# Designing an antibody Fv against a YCII-related domain-containing protein

The target is a YCII-related domain-containing protein from Micrococcales.

Target sequence: MIVVECAFTDHPSRLELRPRHRELLAELKEEGVLVDAGPFPDGTGSICVFSADQERVDEALAADPYFSCEGVRVVAVRQVDALFGT

Starting Fv, numbered sequentially along each chain: VH: EVQLVESGGGLMRPGGSLKLSCAASGFNFGAFSLSWVRQTPEKRLEWVAYINHLTGSKYYADTEKGRFTISRDNAKNTLYLQLSSLKIEDTAMYYCVRLSRNEVTKIYWGQGTSVTVSS VL: DIKMTQSPSSMYASLGERVTFTCKASQDIRGFLSWFQQRPGKSPKTLIYRTSNLQDGVPSRFSGSGSGQDYSLTISSLEYEDMGVYFCLQNYRVKATFGGGTKLELK

In silico complex, binder last:
Amino acid sequence: MIVVECAFTDHPSRLELRPRHRELLAELKEEGVLVDAGPFPDGTGSICVFSADQERVDEALAADPYFSCEGVRVVAVRQVDALFGT
Amino acid sequence: EVQLVESGGGLMRPGGSLKLSCAASGFNFGAFSLSWVRQTPEKRLEWVAYINHLTGSKYYADTEKGRFTISRDNAKNTLYLQLSSLKIEDTAMYYCVRLSRNEVTKIYWGQGTSVTVSS
Amino acid sequence: DIKMTQSPSSMYASLGERVTFTCKASQDIRGFLSWFQQRPGKSPKTLIYRTSNLQDGVPSRFSGSGSGQDYSLTISSLEYEDMGVYFCLQNYRVKATFGGGTKLELK
């Protein structure tokens, strides 16, 4: 399991790309690559949880311009050994 | 203007080592993944290595078998390729490339640096 | 590995002609297909990225299309400066792969 954390800025690129980003996340969920994702309640960032190897996660992140825009910064990528499967 | 300028190529004997550099300018260097691609004397293009800017993951072509190391220094806007245990088959023009993996990111090639490995 | 096939290896065409290059992938690459040109002694120059997007500074006579495994590059009206070798590239997977190229020569 791989957990990706993002921090947000006020740059408008994030909200401009967010509709397409959510479509791409829904596709990854349907593929079984994404377990779940969501913003923090305080609006400062988000988490994406993946059930895939590092190469597939790298491909997913690279394919989505949201992760590379000025309004979004990937601040952590962590591998987690799931206790209950995934 | 996006620019990628490679350097550090040269003439080597088999078993030698070289460190290639790619100086980048005209874009936010840390926001993009970068690759090394080589062109053989037969004009075949071969991917060599990739570093993901989001995760820091490094990927290598099977043909180098652990002989090459890609790295980047975001403070210097520089991509590197350490070539070790050079073979005659590594003779090529080496290009630094900003490869697009999404709908909006454009692809840029450097000018290339020549590596020749001969007895 | 995803194999990229370009055929033929060379073409002859006249100025003003419409020219079409084809590239076939060994599997669905979901539109992660780019085209570039290389003139003798020069570095590659990107023409098209992500199937159909024109790179900066590329004349509008160039266009790209395709989906799945089958992709095309078209020059609507050939100009003298268009001579060179045309390559396709997939970057759908981390291991990017290239076609063998098609050389375009003046008839």

Nothing here is measured: all structures and effects on binding are computed predictions.

## Step 1: heavy-chain 59

Glycine goes in place of heavy-chain Tyr59, a CDR-H2 residue that rests against the target's Glu55 and Asp58, hydrogen-bonding to Asp58 and the Glu55 backbone. Predicted call: this greatly reduces binding.

No reliable complex emerges. Glycine offers neither ring nor hydroxyl, so the tyrosine probably anchors the loop to this acidic helix.

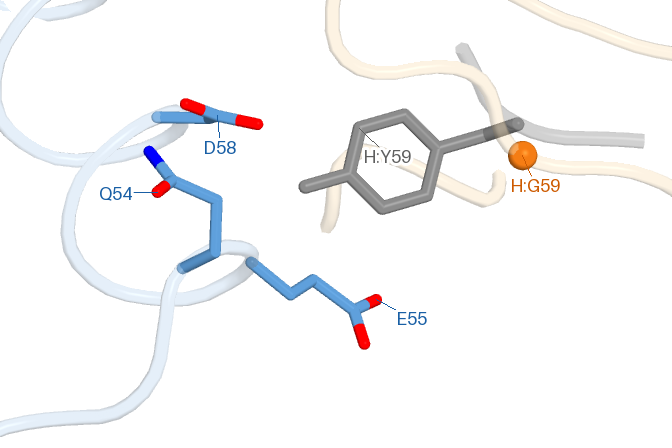
Glycine in place of heavy-chain Tyr59 near target Glu55 and Asp58, with the old side chain gray, the new residue orange and the target blue. In every panel, a dashed line is a polar contact in that particular model; the description keeps to bonds found in a majority of the models.

## Step 2: heavy-chain 104, light-chain 30

Isoleucine goes in place of heavy-chain Val104, which touches target Pro65 from CDR-H3, and lysine in place of light-chain Arg30, which has no lasting target contact. For this variant, predicted binding improves.

Ile104 still meets Pro65, and Lys30 stays uninvolved. A larger hydrophobic group may cover the proline better, but the contacts don't explain the gain. Both mutations enter the parent sequence.

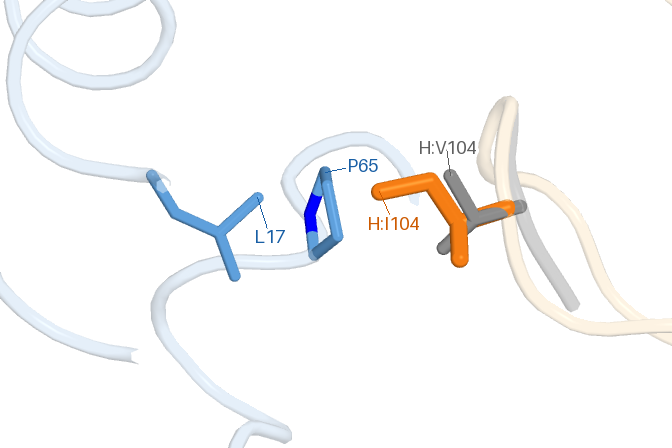
Isoleucine in place of heavy-chain Val104, with target Leu17 and Pro65.

## Step 3: heavy-chain 59 and 102

The heavy chain takes leucine in place of Tyr59, the partner of target Glu55 and Asp58, and tyrosine in place of Asn102, which lies against target Ala63 and Pro65. On this prediction, binding would be much weaker.

The Fv cannot be placed confidently. Leucine cannot hydrogen-bond to Asp58, which may be explanation enough, leaving Tyr102 unjudged.

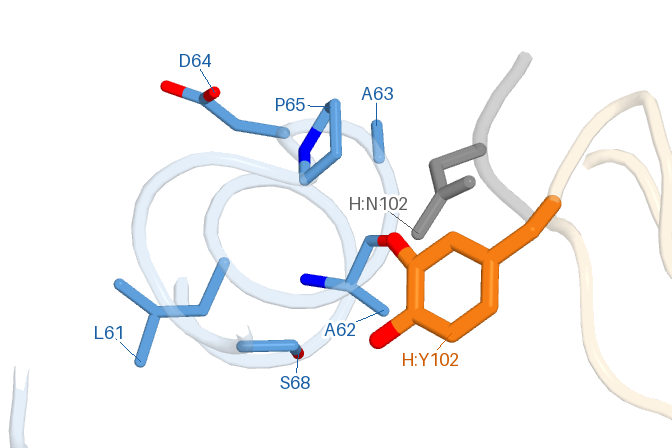
Tyrosine in place of heavy-chain Asn102, near target Ala62, Ala63 and Pro65.

## Step 4: heavy-chain 52 and 59

Aspartate goes in place of heavy-chain Asn52 and isoleucine in place of heavy-chain Tyr59; both old residues contact target Asp58. Were the binder to take these on, the expected result would be a large loss of binding.

The docking becomes uncertain. Asp58 would lose a hydrogen-bond donor and gain a like-charged neighbor, and either could hurt.

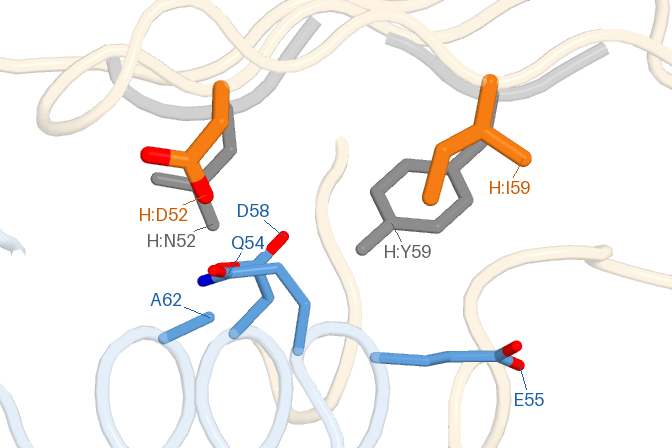
Aspartate and isoleucine in place of heavy-chain Asn52 and Tyr59, overlaid on the parent's pose near target Glu55 and Asp58.

## Step 5: heavy-chain 101, light-chain 32

Isoleucine goes in place of heavy-chain Arg101, which touches target Glu59, Ala62 and Ala63 and hydrogen-bonds to the Glu59 backbone. Glutamine goes in place of light-chain Phe32, which leans on Ala63. This binder is predicted to stick far worse than the parent sequence.

No dependable arrangement appears. Losing a positive charge near Glu59, or a ring over Ala63, could be responsible.

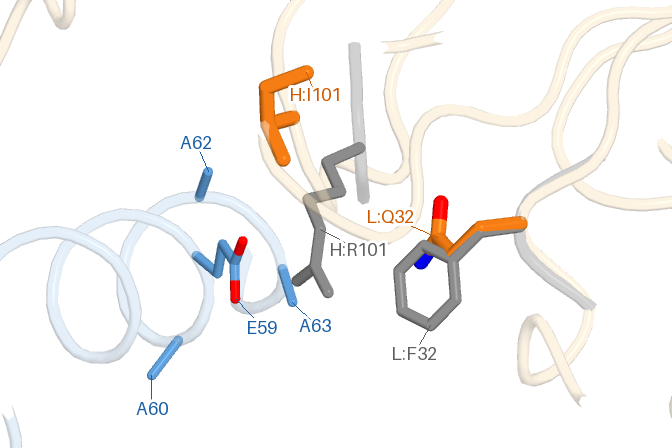
Isoleucine in place of heavy-chain Arg101 and glutamine in place of light-chain Phe32, overlaid on the parent's pose near target Glu59 and Ala63.

## Step 6: heavy-chain 102 and 103

Leucines go in place of heavy-chain Asn102, beside target Ala63 and Pro65, and heavy-chain Glu103, which forms a salt bridge with target Arg20. When you put these in, predicted affinity falls sharply.

The complex is unresolved. Removing the salt bridge or reshaping CDR-H3 might be the cause.

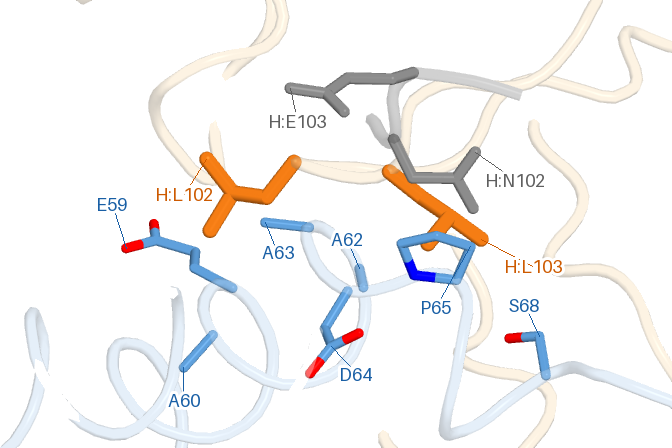
Leucines in place of heavy-chain Asn102 and Glu103, overlaid on the parent's pose near target Ala63 and Pro65.

## Step 7: heavy-chain 50 and 59, light-chain 92

The heavy chain gets asparagine in place of Tyr50, which grazes target Ala62, and threonine in place of Tyr59, the hydrogen-bond partner of target Asp58. Leucine goes in place of light-chain Tyr92, which brushes target Glu59. Predicted call: binding is greatly reduced.

There is no trustworthy placement. Threonine's hydroxyl probably cannot reach as far as tyrosine's, though the other mutations may contribute.

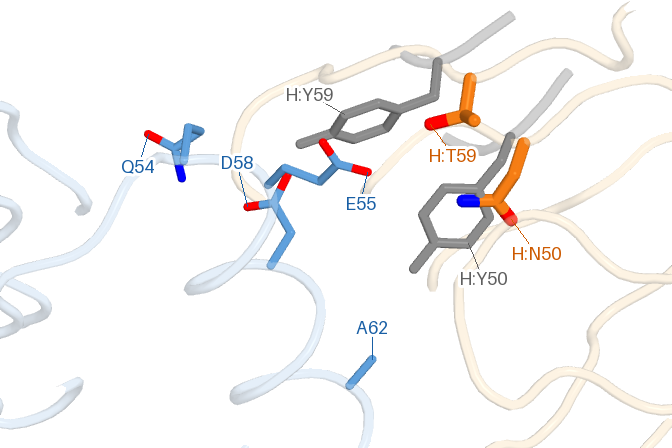
Asparagine and threonine in place of heavy-chain Tyr50 and Tyr59, near target Asp58 and Ala62.

## Step 8: heavy-chain 52 and 57, light-chain 92

The heavy chain takes lysine in place of Asn52, which touches target Asp58, and asparagine in place of Ser57, which hydrogen-bonds to it. Threonine goes in place of light-chain Tyr92, at the edge of target Glu59. For this variant, binding probably deteriorates badly.

No clear binding mode remains. Lysine might seem suited to Asp58, but these longer side chains could disturb its hydrogen bonds.

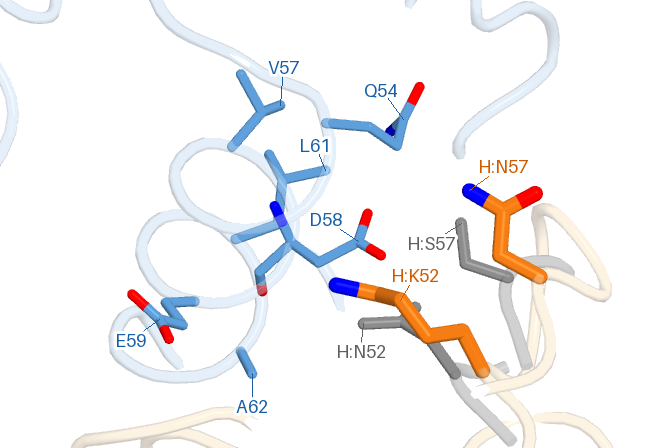
Lysine and asparagine in place of heavy-chain Asn52 and Ser57, overlaid on the parent's pose near target Asp58.

## Step 9: light-chain 93 and 94

In CDR-L3, tyrosine goes in place of light-chain Arg93, salt-bridged to target Glu59. Arginine goes in place of light-chain Val94, which touches target Glu55 and Glu59 and hydrogen-bonds to Glu59 through its backbone. On this prediction, binding would be far weaker.

The orientation is uncertain. Moving the charge one position along apparently cannot replace the original pairing.

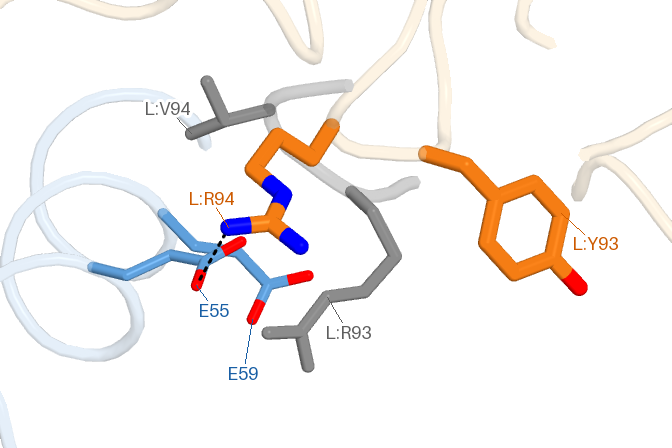
Tyrosine and arginine in place of light-chain Arg93 and Val94, near target Glu55 and Glu59.

## Step 10: heavy-chain 101 to 103

The heavy chain takes serine in place of Arg101, leucine in place of Asn102 and methionine in place of Glu103. The old residues together contact target Glu59, Ala62, Ala63, Pro65 and Arg20. With these, the expected result would be a severe loss of binding.

No convincing complex forms. Stripping both charges from this stretch may matter, but no mutation is isolated.

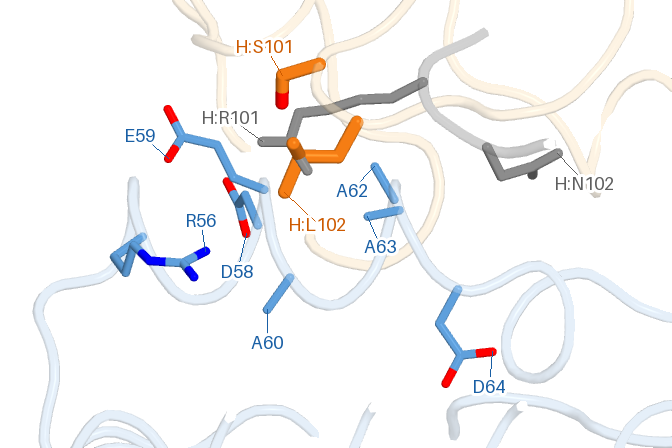
Serine and leucine in place of heavy-chain Arg101 and Asn102, overlaid on the parent's pose near target Glu59 and Ala62.

## Step 11: heavy-chain 59 and 102

Valine goes in place of heavy-chain Tyr59, next to target Glu55 and Asp58, and tyrosine in place of heavy-chain Asn102, next to target Ala63 and Pro65. This binder is expected to stick much worse than the parent sequence.

Placement is again unreliable. Every replacement for Tyr59 loses its long reach to Asp58, the likeliest shared cause.

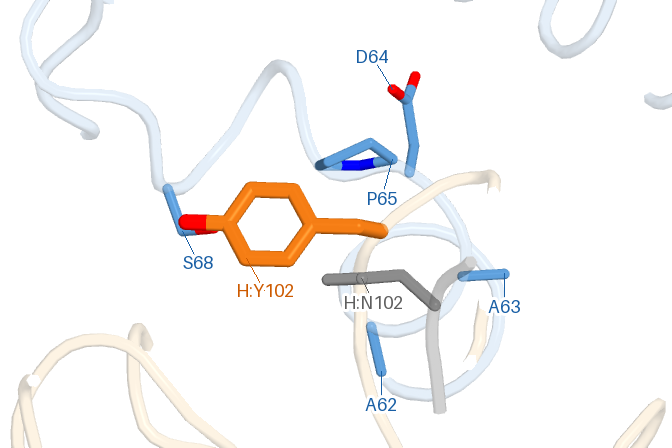
Tyrosine in place of heavy-chain Asn102, near target Ala63, Pro65 and Ser68.

## Step 12: heavy-chain 52 and 54, light-chain 93

The heavy chain gets glutamate in place of Asn52, beside target Asp58, and glutamine in place of Leu54, which nestles against target Leu61, Phe67 and Val74. Serine goes in place of light-chain Arg93, the salt-bridge partner of target Glu59. When you make these mutations, modelled affinity drops steeply.

The complex is poorly defined. Charge repulsion, a polar group on a hydrophobic patch and a missing salt bridge are all plausible causes.

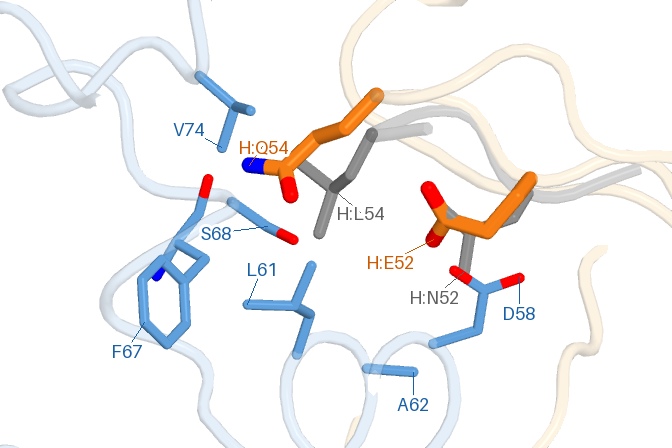
Glutamate and glutamine in place of heavy-chain Asn52 and Leu54, overlaid on the parent's pose near target Asp58, Leu61 and Phe67.

## Step 13: light-chain 32

Tyrosine goes in place of light-chain Phe32, the CDR-L1 ring against target Ala63. Predicted call: binding is about the same.

Tyr32 only skims Ala63, while heavy-chain Asn52 gains a hydrogen bond to the target's Asp58 backbone. The extra hydroxyl seems tolerated, but the parent sequence stays unchanged.

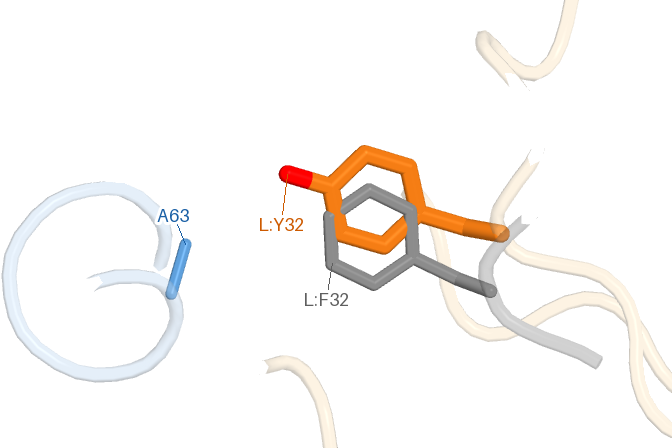
Tyrosine in place of light-chain Phe32, beside target Ala63.

## Step 14: heavy-chain 52

Aspartate alone goes in place of heavy-chain Asn52, which touches target Asp58. For this variant, predicted binding deteriorates sharply.

No credible docking survives. Since the side chain's size hardly changes, repulsion from Asp58 is the likely reason. This mutation could by itself account for step 4.

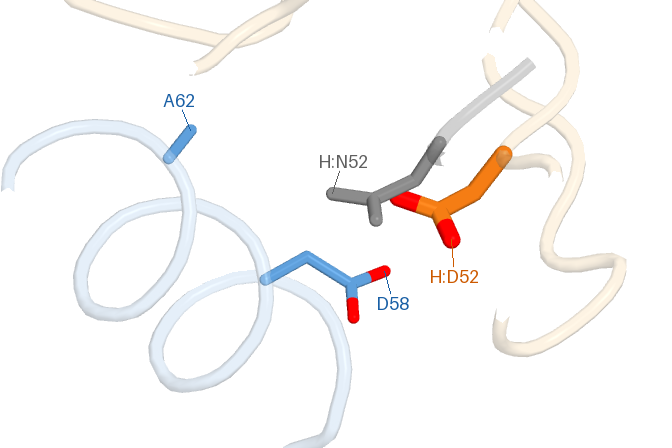
Aspartate in place of heavy-chain Asn52, near target Asp58 and Ala62.

## Step 15: heavy-chain 52, light-chain 32 and 96

Phenylalanine goes in place of heavy-chain Asn52, beside target Asp58. The light chain takes tyrosine in place of Phe32, beside target Ala63, and valine in place of Ala96, which has no steady target contact. On this prediction, binding would be stronger.

Phe52 spreads across target Asp58, Leu61 and Ala62, while heavy-chain Leu54 loses touch with Leu61. Tyr32 skims Ala63, and Val96 makes no lasting contact. An uncharged ring covering the helix plausibly helps, especially as Tyr32 alone is neutral, but Val96 could act indirectly. All three join the parent sequence.

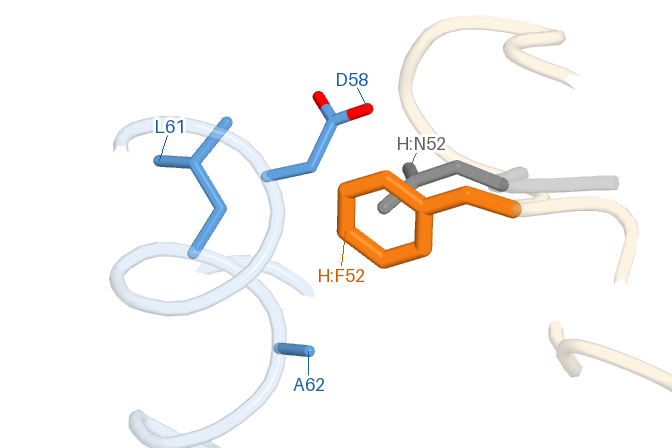
Phenylalanine in place of heavy-chain Asn52, with target Asp58, Leu61 and Ala62.

## Step 16: heavy-chain 101, light-chain 94

Glutamine goes in place of heavy-chain Arg101, which touches target Ala62 and hydrogen-bonds to the target's Glu59 backbone. Phenylalanine goes in place of light-chain Val94, which contacts target Glu55 and Glu59. Were the binder to take these on, the expected result would be a loss of binding.

Gln101 keeps only Ala62. Phe94 meets Asp58, Glu59 and Ala62, but lacks valine's backbone hydrogen bond to Glu59. Heavy-chain Asn102 gains a backbone hydrogen bond with Ala62, and light-chain Arg93 settles against Glu59. These gains apparently don't offset the lost charge and hydrogen bonds, and both mutations are dropped.

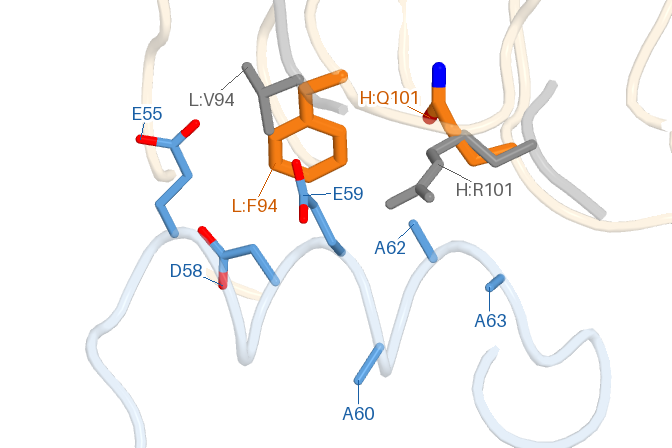
Glutamine in place of heavy-chain Arg101 and phenylalanine in place of light-chain Val94, near target Glu59 and Ala62.

## Step 17: heavy-chain 102

Phenylalanine goes in place of heavy-chain Asn102, which lies against target Ala63 and Pro65. This binder is predicted to stick better than the parent sequence.

Phe102 leaves Pro65 and covers target Glu59, Ala62 and Ala63. Elsewhere on the heavy chain, Arg101 trades its Ala62 contact for a salt bridge with Glu59, Leu54 regains Leu61, and Glu103 loses its salt bridge with Arg20. Light-chain Arg93 no longer sits close to the like charge of target Arg56.

The small alanines probably leave room for a flat ring. Tyr102 only ever comes with the loss of Tyr59, so those steps don't contradict this. The mutation is kept.

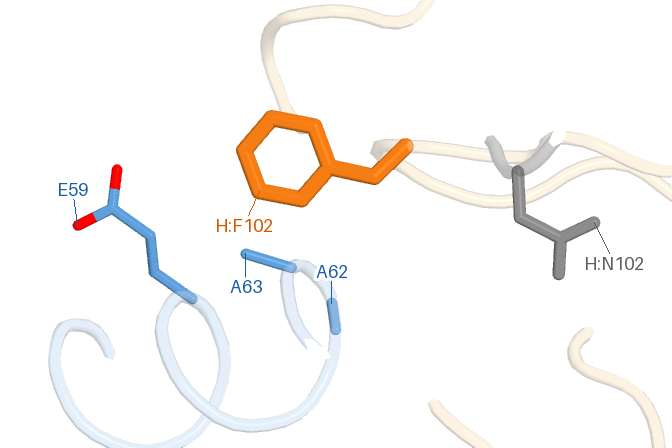
Phenylalanine in place of heavy-chain Asn102, with the old binder overlaid on the new pose near target Glu59, Ala62 and Ala63.

## The resulting design

The step 17 variant is the best overall, with a confidently modelled interface and far better predicted binding than the starting Fv. It carries heavy-chain Phe52, Phe102 and Ile104, and light-chain Lys30, Tyr32 and Val96.

Final sequence: VH: EVQLVESGGGLMRPGGSLKLSCAASGFNFGAFSLSWVRQTPEKRLEWVAYIFHLTGSKYYADTEKGRFTISRDNAKNTLYLQLSSLKIEDTAMYYCVRLSRFEITKIYWGQGTSVTVSS VL: DIKMTQSPSSMYASLGERVTFTCKASQDIKGYLSWFQQRPGKSPKTLIYRTSNLQDGVPSRFSGSGSGQDYSLTISSLEYEDMGVYFCLQNYRVKVTFGGGTKLELK

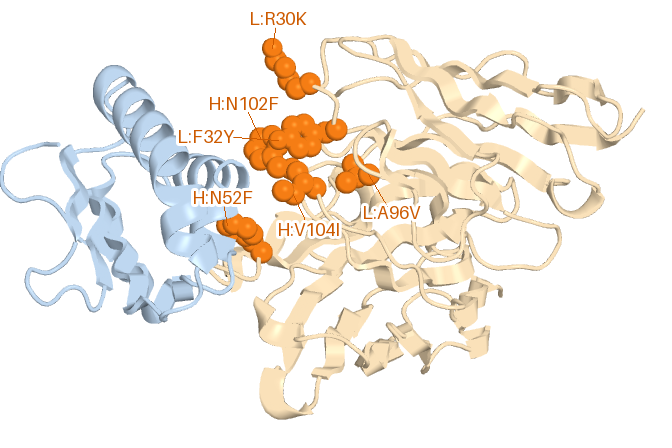
The whole final complex, with the target pale blue, the binder pale orange and side chains that differ from the start as orange spheres.

## What this target wants

The predictions favor an interface carried by CDR-H2 and CDR-H3. Around target Asp58, they favor hydroxyl donors at heavy-chain Thr55, Ser57 and Tyr59, while target Glu59 pairs with the positive charge of heavy-chain Arg101. Heavy-chain His53 hydrogen-bonds to target Ser68, though neither it nor Thr55 is varied.

The nonpolar surfaces appear to suit phenylalanines at heavy-chain 52 and 102, covering the target helix around Ala62, and heavy-chain Leu54 against target Leu61, Phe67 and Val74.

The clearest things to avoid are removing the side chain of heavy-chain Tyr59 and putting a negative charge at heavy-chain 52. Replacing heavy-chain Arg101 or light-chain Arg93 and Val94 also looks risky, although that evidence comes only from combined mutations.